Scientist: The target is a bacterial nucleotidyltransferase domain-containing protein.

Target sequence: MKVTDKWVQKFVREVLPQIVRQYCPRQVVLFGSRARGTAKEESDLDIIVISDRFEGTPFLKRMPALLRLVPLAKHIDYLCYTPEEFERLRGSSATVRAALEEGVVLVEDGEPVVALD

Starting minibinder sequence: NNNGESIEEKIRRFALTQLMALADLVILALENGKPDEVSIDKEDVVVLKALFEMVKSELSEEEVELYEEFIRKMEQ

Folding the sequences together gives this model.
Amino acid sequence: MKVTDKWVQKFVREVLPQIVRQYCPRQVVLFGSRARGTAKEESDLDIIVISDRFEGTPFLKRMPALLRLVPLAKHIDYLCYTPEEFERLRGSSATVRAALEEGVVLVEDGEPVVALD
Amino acid sequence: NNNGESIEEKIRRFALTQLMALADLVILALENGKPDEVSIDKEDVVVLKALFEMVKSELSEEEVELYEEFIRKMEQ
């Protein structure tokens, strides 16, 4: 799969490898306006990260840990779940449902699935 | 032209996103009879309270009650 959004490309090139190395996520999903193709230049990156390595870490501590991995000059809004949490939320969370319907998968089954130049 | 959000609007939207996600997890834990699955340490209670007050008017009545009870428990 190829992404054309310049901030998504920068995230995939500069940030995603560190997330994969440190968290071994089962999935990473881009959602929100950049996934829908309605983003403006100033729009945030909206990212779901699904990893077993969040087990035992309080929810509110997960996002700051990811932000510290690699700074990016664009604001990133992380939602971080364990696989079990994400599966349970499929039926009840509007955000999770939207991500499943319209999200762009960046990592699937632990493997980056987005092509870069 | 009004294409950009102010810094305050971005912080508010960020806080709302995080608190709605946390509420989803707390509700799920309660529905499954596992209330201890969601934890927040006492230092983070200060952060949670600040975020909650920032976006309280945009939360549902159920979410407001959930966070007020959760914060009260964490302050014990």

Colleague: Every structure and binding outcome here is a prediction from modeled complexes, not a measurement.

Scientist: Does changing the binder's aspartate 24 to phenylalanine, aspartate 41 to glutamate and aspartate 44 to glutamate improve binding?

Colleague: No, a large predicted regression. In the parent sequence, Asp24 hydrogen-bonds to target Ser93, while Asp41 and Asp44 form salt bridges with target Lys61. The candidate has no reliable placement. The glutamates keep their charge, and phenylalanine cannot make that hydrogen bond, but the mutations' effects cannot be separated.

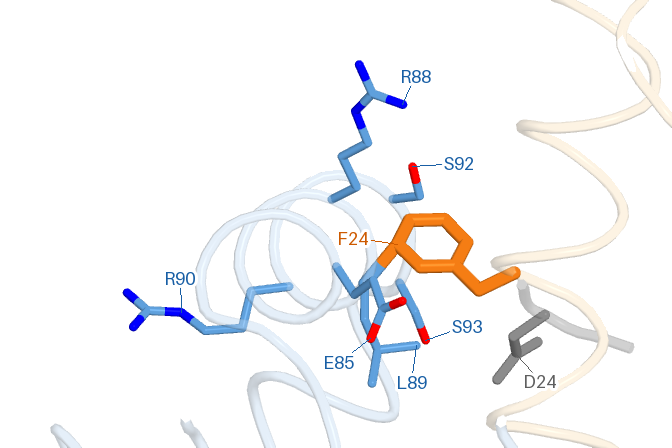
Aspartate 24 to phenylalanine near target Leu89 and Ser93, with the old side chain gray, the new one orange and target residues blue. The close-ups each come from a single predicted structure, whose polar contacts are dashed; some don't hold up in repeat predictions, and the text doesn't count them.

Scientist: Is the glutamine 18 to lysine candidate predicted to bind more strongly?

Colleague: No, it appears weaker. Gln18, in the binder's first helix, hydrogen-bonds to target Asp77 and the backbone of Tyr78. With lysine, the pose becomes uncertain. Despite the nearby acid, this site may suit a neutral amide, which both donates and accepts hydrogen bonds.

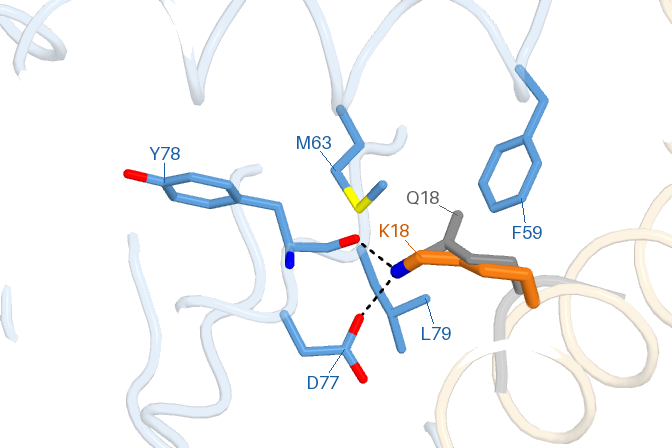
Glutamine 18 to lysine, with target Asp77 and Tyr78.

Scientist: Are asparagine 3 to aspartate, lysine 10 to arginine and aspartate 44 to histidine likely to be harmful together?

Colleague: Yes, likely harmful. Binder Asn3 only grazes the target, Lys10 hydrogen-bonds to the backbone of target Glu42, and binder Asp44 pairs with target Lys61. Histidine removes that negative charge, a possible cause, but the candidate has no dependable pose to inspect.

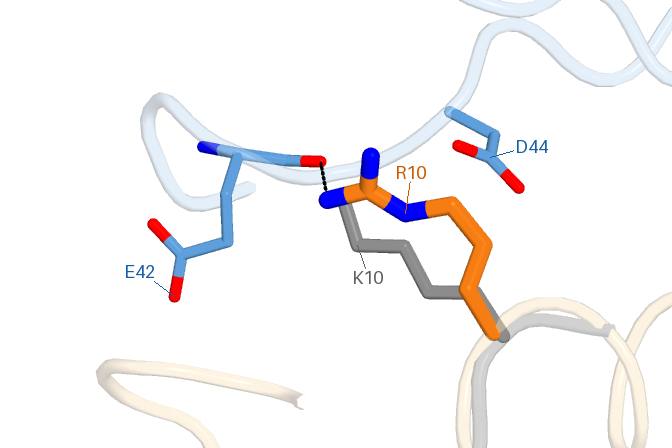
Lysine 10 to arginine, with target Glu42 and Asp44.

Scientist: Do asparagine 32 to leucine, glutamate 37 to threonine and aspartate 44 to asparagine make an improvement?

Colleague: No, a predicted regression, with no settled binding arrangement. Binder Asn32 brushes target Arg88, and Glu37 forms a salt bridge with it. Neutralizing both Glu37 and binder Asp44 removes acidic partners for target Arg88 and Lys61, which could explain the decline.

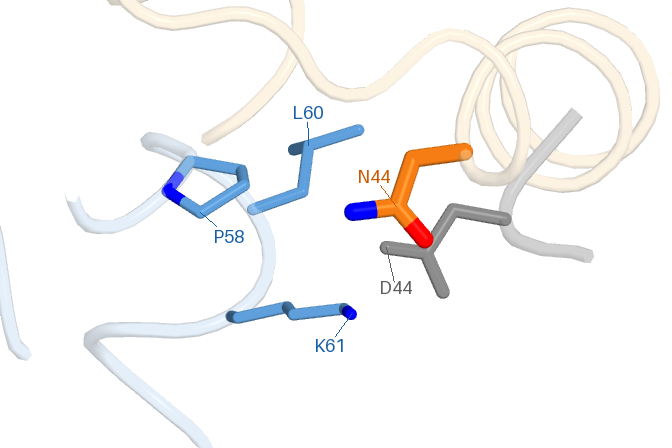
Aspartate 44 to asparagine, with target Pro58, Leu60 and Lys61.

Scientist: Does glutamate 37 to aspartate bind more strongly?

Colleague: No, it appears comparable in the prediction. The shorter acid in this binder loop hardly reaches target Arg88, so the salt bridge seems dispensable here.

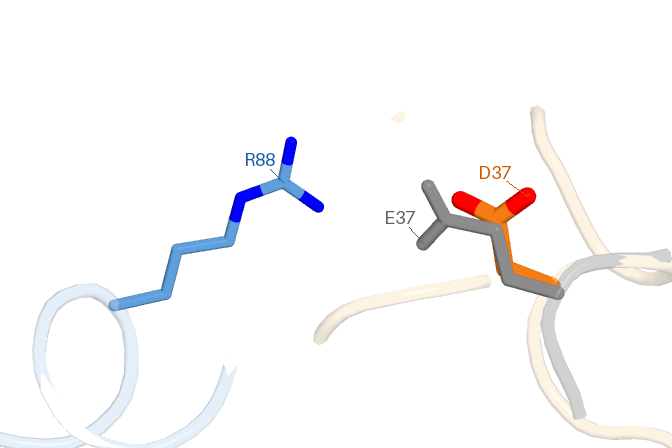
Glutamate 37 to aspartate, with target Arg88.

Scientist: Is glutamate 37 to phenylalanine likely to hurt?

Colleague: No, likely neutral. The ring rests against target Glu85 and Arg88 in place of the salt bridge. This position apparently tolerates quite different chemistries.

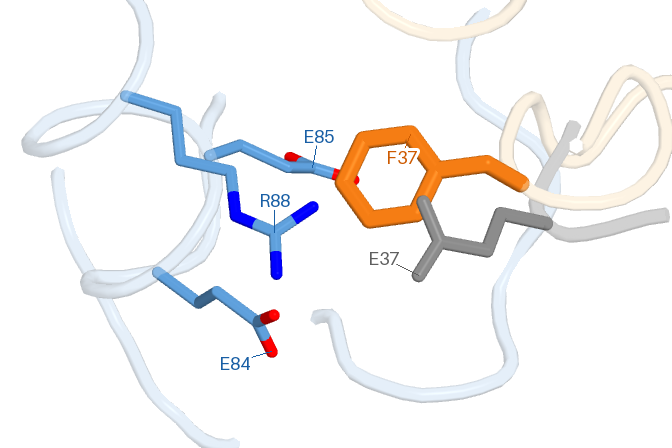
Glutamate 37 to phenylalanine, with target Glu85 and Arg88.

Scientist: Is leucine 25 to methionine an improvement?

Colleague: No, predicted binding is neither better nor worse. Leu25, on the first helix, nestles among target Phe59, Tyr81, Glu85 and Leu89. Methionine loses Leu89 but keeps the rest, so a flexible hydrophobic side chain seems adequate.

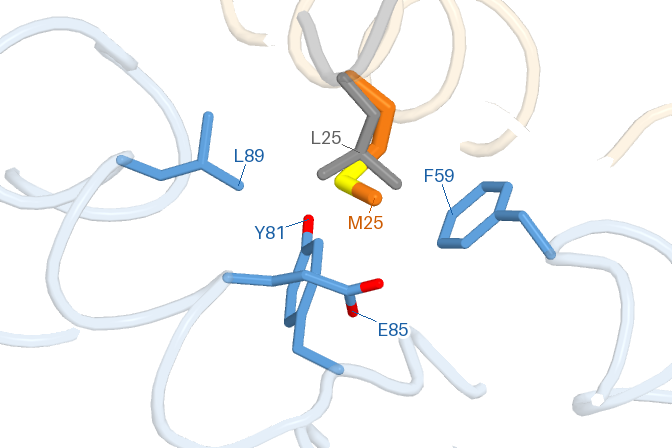
Leucine 25 to methionine, with target Phe59, Tyr81, Glu85 and Leu89.

Scientist: Is aspartate 24 to isoleucine predicted to strengthen binding?

Colleague: No, it appears weaker, and its placement is unreliable. Like phenylalanine earlier, isoleucine cannot replace the hydrogen bond to target Ser93. This mutation stands alone, giving better evidence that the position prefers a polar side chain.

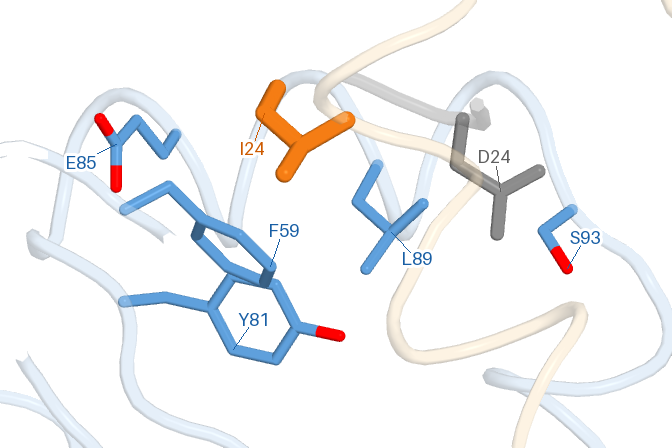
Aspartate 24 to isoleucine, with target Leu89 and Ser93.

Scientist: Would lysine 10 to glycine, arginine 13 to asparagine and leucine 48 to isoleucine be harmful?

Colleague: No, likely neutral. The binder loses Lys10's hydrogen bond to target Glu42 and Arg13's salt bridge with target Asp44. Meanwhile Ile48, in the second helix, presses on target Leu60, which Leu48 only skimmed. Binder Ala21 also gains target Leu79, and Ser39 gains target Pro58. The added packing may offset the polar losses.

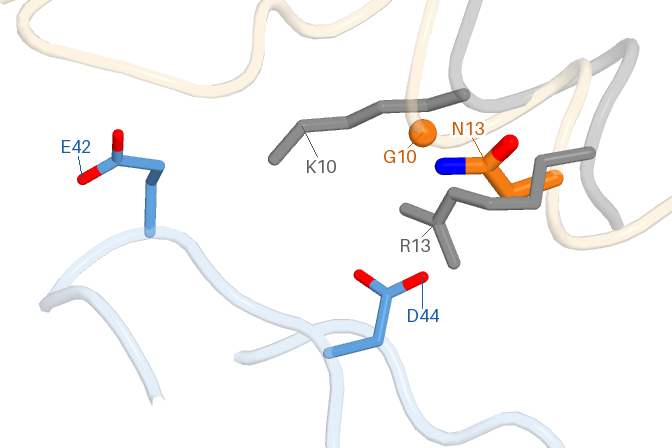
Arginine 13 to asparagine and lysine 10 to glycine, with target Glu42 and Asp44.

Scientist: Do leucine 22 to phenylalanine, glutamate 37 to aspartate and leucine 48 to tyrosine improve matters?

Colleague: No, a predicted regression without a trustworthy pose. Binder Leu22 lies against target Phe59 and Leu60, with Leu48 near Leu60 too. Asp37 is neutral alone, so the larger rings may be crowding that patch.

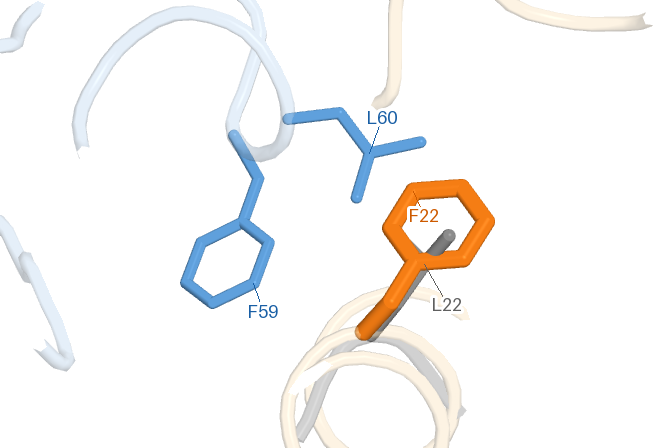
Leucine 22 to phenylalanine, with target Phe59 and Leu60.

Scientist: Does a candidate with asparagine 3 to phenylalanine, leucine 22 to aspartate and aspartate 41 to isoleucine bind more strongly?

Colleague: No, it is predicted to be weaker, and its position is unresolved. Binder residue 3 is peripheral, but Asp22 would put a charge against hydrophobic target Phe59 and Leu60, and Ile41 cannot form the salt bridge with target Lys61. Either could contribute.

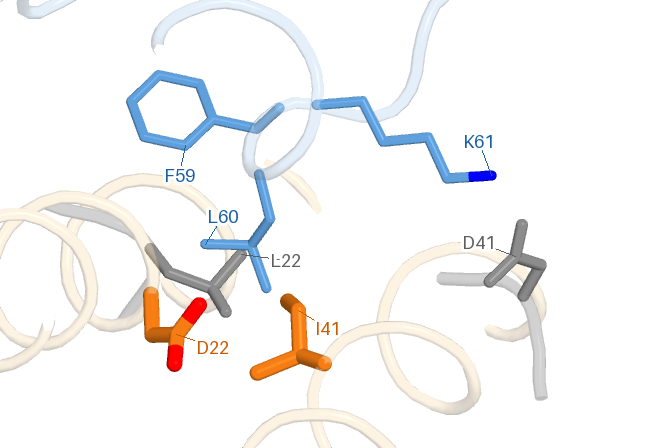
Leucine 22 to aspartate and aspartate 41 to isoleucine, with target Phe59, Leu60 and Lys61.

Scientist: Is leucine 22 to isoleucine likely to be damaging?

Colleague: No, likely neutral. Isoleucine, similarly sized and hydrophobic, keeps target Phe59 and Leu60. Binder Ser39 gains a backbone hydrogen bond with Phe59, Asp41 meets target Pro58, and Val47 meets Leu60, without a net benefit.

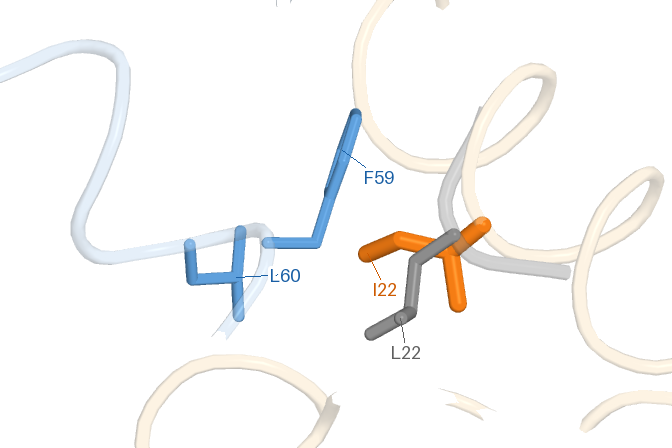
Leucine 22 to isoleucine, with target Phe59 and Leu60.

Scientist: Are glutamine 18 to glutamate, alanine 21 to leucine and leucine 25 to isoleucine an improvement?

Colleague: No, a predicted regression, with the pose in doubt. All lie along one face of the first helix. Glu18 could repel target Asp77, Leu21 adds bulk where alanine sits against target Phe59, and Ile25 reshapes the packing by Phe59 and Tyr81. None can be singled out.

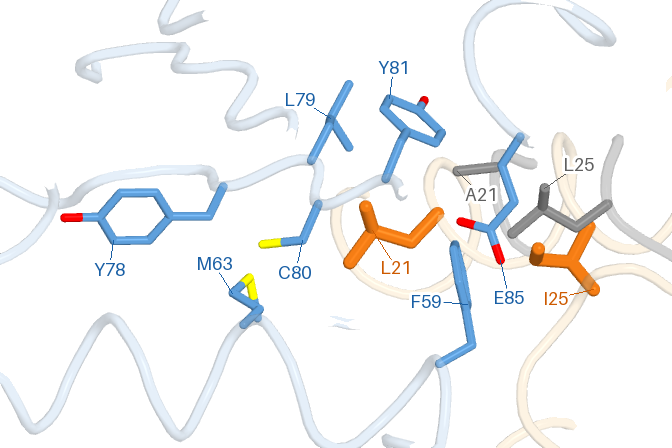
Leucine 25 to isoleucine and alanine 21 to leucine, with target Phe59, Leu79 and Tyr81.

Scientist: Is alanine 50 to arginine predicted to bind more strongly?

Colleague: Yes, it appears stronger, and becomes the parent sequence. Neither residue at this second-helix position steadily touches the target, but the pose shifts. Binder Ala21 gains packing on target Leu79 and a backbone hydrogen bond to Tyr81, and the backbones of binder Ser39 and target Phe59 hydrogen-bond. Binder Phe14 and Gln18 lose target Asp77, and Leu22 loses target Leu60. The effect seems indirect, and the contacts don't reveal its cause.

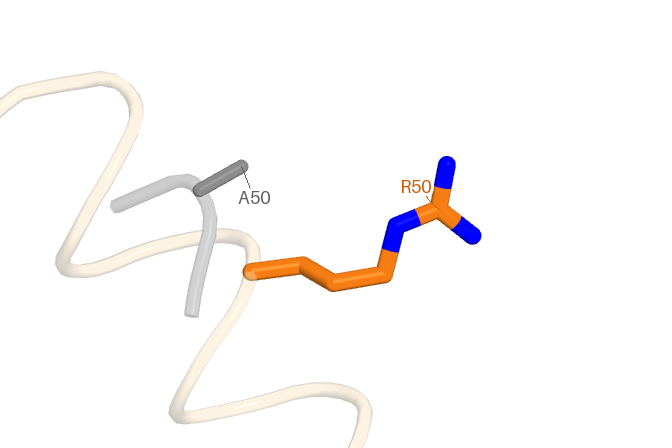
Alanine 50 to arginine, with no target residue close enough to draw.

Scientist: Is leucine 28 to histidine likely to do harm?

Colleague: No, likely beneficial, and it joins Arg50 in the parent sequence. Leu28, on the first helix, touches target Arg88 and Ser92. Histidine keeps only Arg88, while binder Glu37 gains packing and a salt bridge with that arginine. A flat ring may suit arginine's planar end.

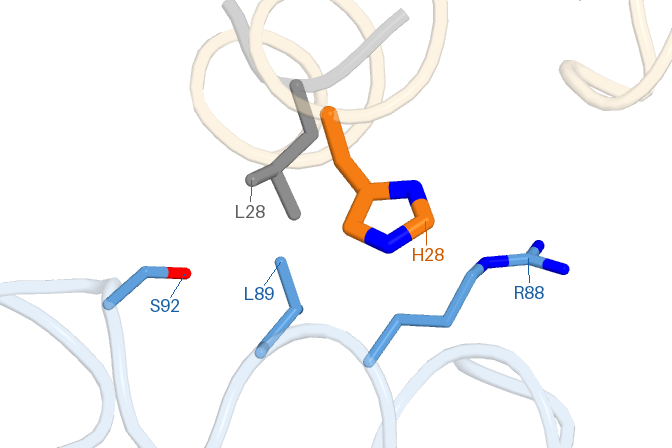
Leucine 28 to histidine, with target Arg88, Leu89 and Ser92.

Scientist: Do asparagine 2 to proline, histidine 28 to tryptophan and serine 39 to proline represent an improvement?

Colleague: Yes, a large predicted improvement, and all three carry forward. Binder position 2 still makes no steady contact. Trp28 keeps target Arg88, offering a broader ring. Pro39 retains the backbone hydrogen bond with target Phe59 and now packs against it, perhaps also stiffening the loop. Binder Gln18 trades a hydrogen bond to target Leu60's backbone for one to Tyr78's and gains Phe59. Binder Asp24 gains target Leu89, while Thr17 loses target Met63 and its hydrogen bond to Asp77. The credit belongs to the combination.

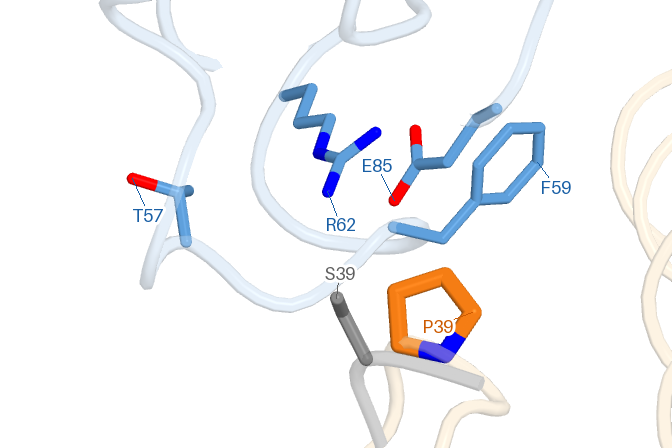
Serine 39 to proline, with target Thr57, Phe59 and Arg62.

Scientist: Does aspartate 41 to tyrosine bind more strongly?

Colleague: No, the prediction is comparable. In this parent sequence, Asp41 merely brushes target Pro58, so there is no salt bridge to lose. Tyrosine lies against target Gly56 and Pro58, but that loop contact apparently adds little.

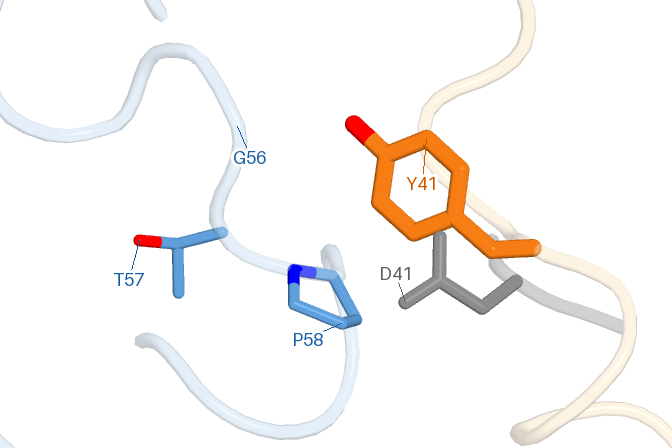
Aspartate 41 to tyrosine, with target Gly56, Thr57 and Pro58.

Scientist: Is valine 47 to leucine likely to be detrimental?

Colleague: No, likely neutral. Valine has no lasting contact, while the longer leucine reaches target Leu60. Other binder residues already cover Leu60, which may limit the benefit.

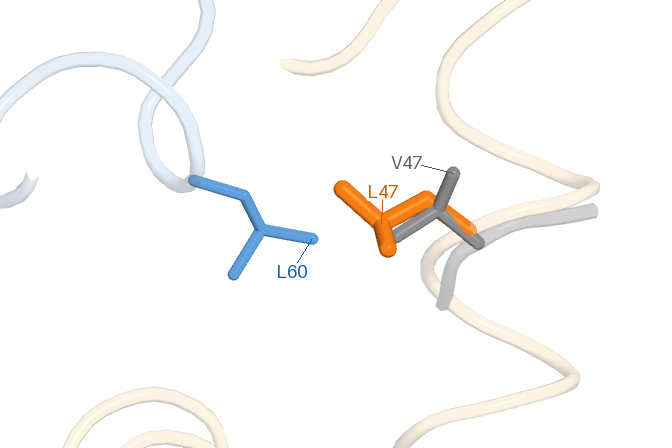
Valine 47 to leucine, with target Leu60.

Scientist: Do serine 6 to threonine, valine 47 to leucine and leucine 51 to tyrosine improve binding?

Colleague: No, a predicted regression. Binder position 6 stays out of steady contact, Leu47 reaches target Leu60, and Tyr51 touches it as Leu51 did. Binder Gln18 loses target Phe59 and its hydrogen bond to Tyr78. That may outweigh Phe14 gaining target Leu67, Thr17 regaining target Met63 and its Asp77 hydrogen bond, and Glu37 escaping target Glu84's like charge. Since Leu47 alone is neutral, the bulky tyrosine is a plausible but unproven cause.

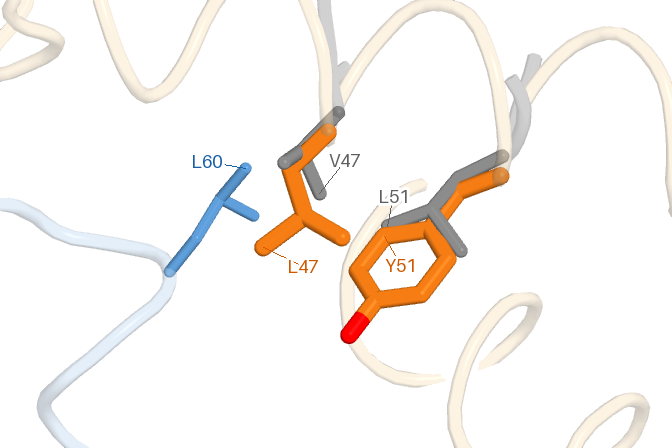
Leucine 51 to tyrosine and valine 47 to leucine, with target Leu60.

Scientist: Which design is best overall?

Colleague: The one with Pro2, Trp28, Pro39 and Arg50, predicted to be far better than the start, with a confidently modeled interface.

Final sequence: NPNGESIEEKIRRFALTQLMALADLVIWALENGKPDEVPIDKEDVVVLKRLFEMVKSELSEEEVELYEEFIRKMEQ

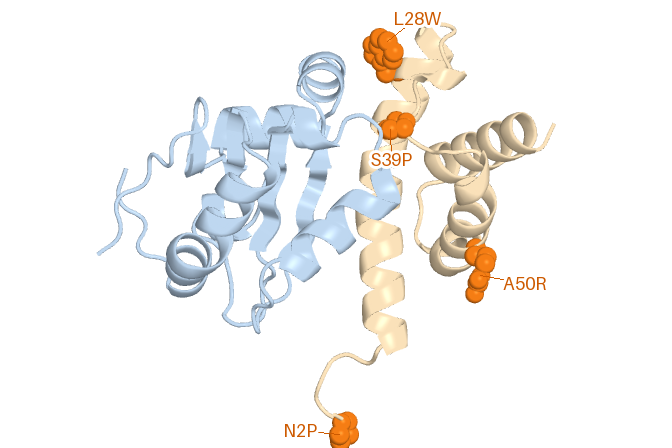
The final complex, with target pale blue, binder pale orange and side chains that differ from the start as orange spheres.

Scientist: What does this target want from a binder?

Colleague: The predictions favor hydrophobic cover for target Phe59, from binder Ala21, Leu22, Leu25 and Pro39, and for target Leu60, from Ile40, Leu48 and Leu51. Binder Phe14 covers target Met63 and Pro64. Around that core, they favor a neutral amide at 18 for target Tyr78's backbone, aspartate at 24 for target Ser93, and an aromatic ring at 28 against target Arg88. Arginine at 50 appears to help indirectly.

Binder Asp44, paired with target Lys61, seems worth keeping, though its replacements all come with other mutations. Position 37, and position 41 in the final design, look more tolerant. The predictions argue against lysine at 18 and hydrophobic residues at 24 and, more tentatively, against added bulk at 21, charge at 22, or large rings at 22, 48 and 51.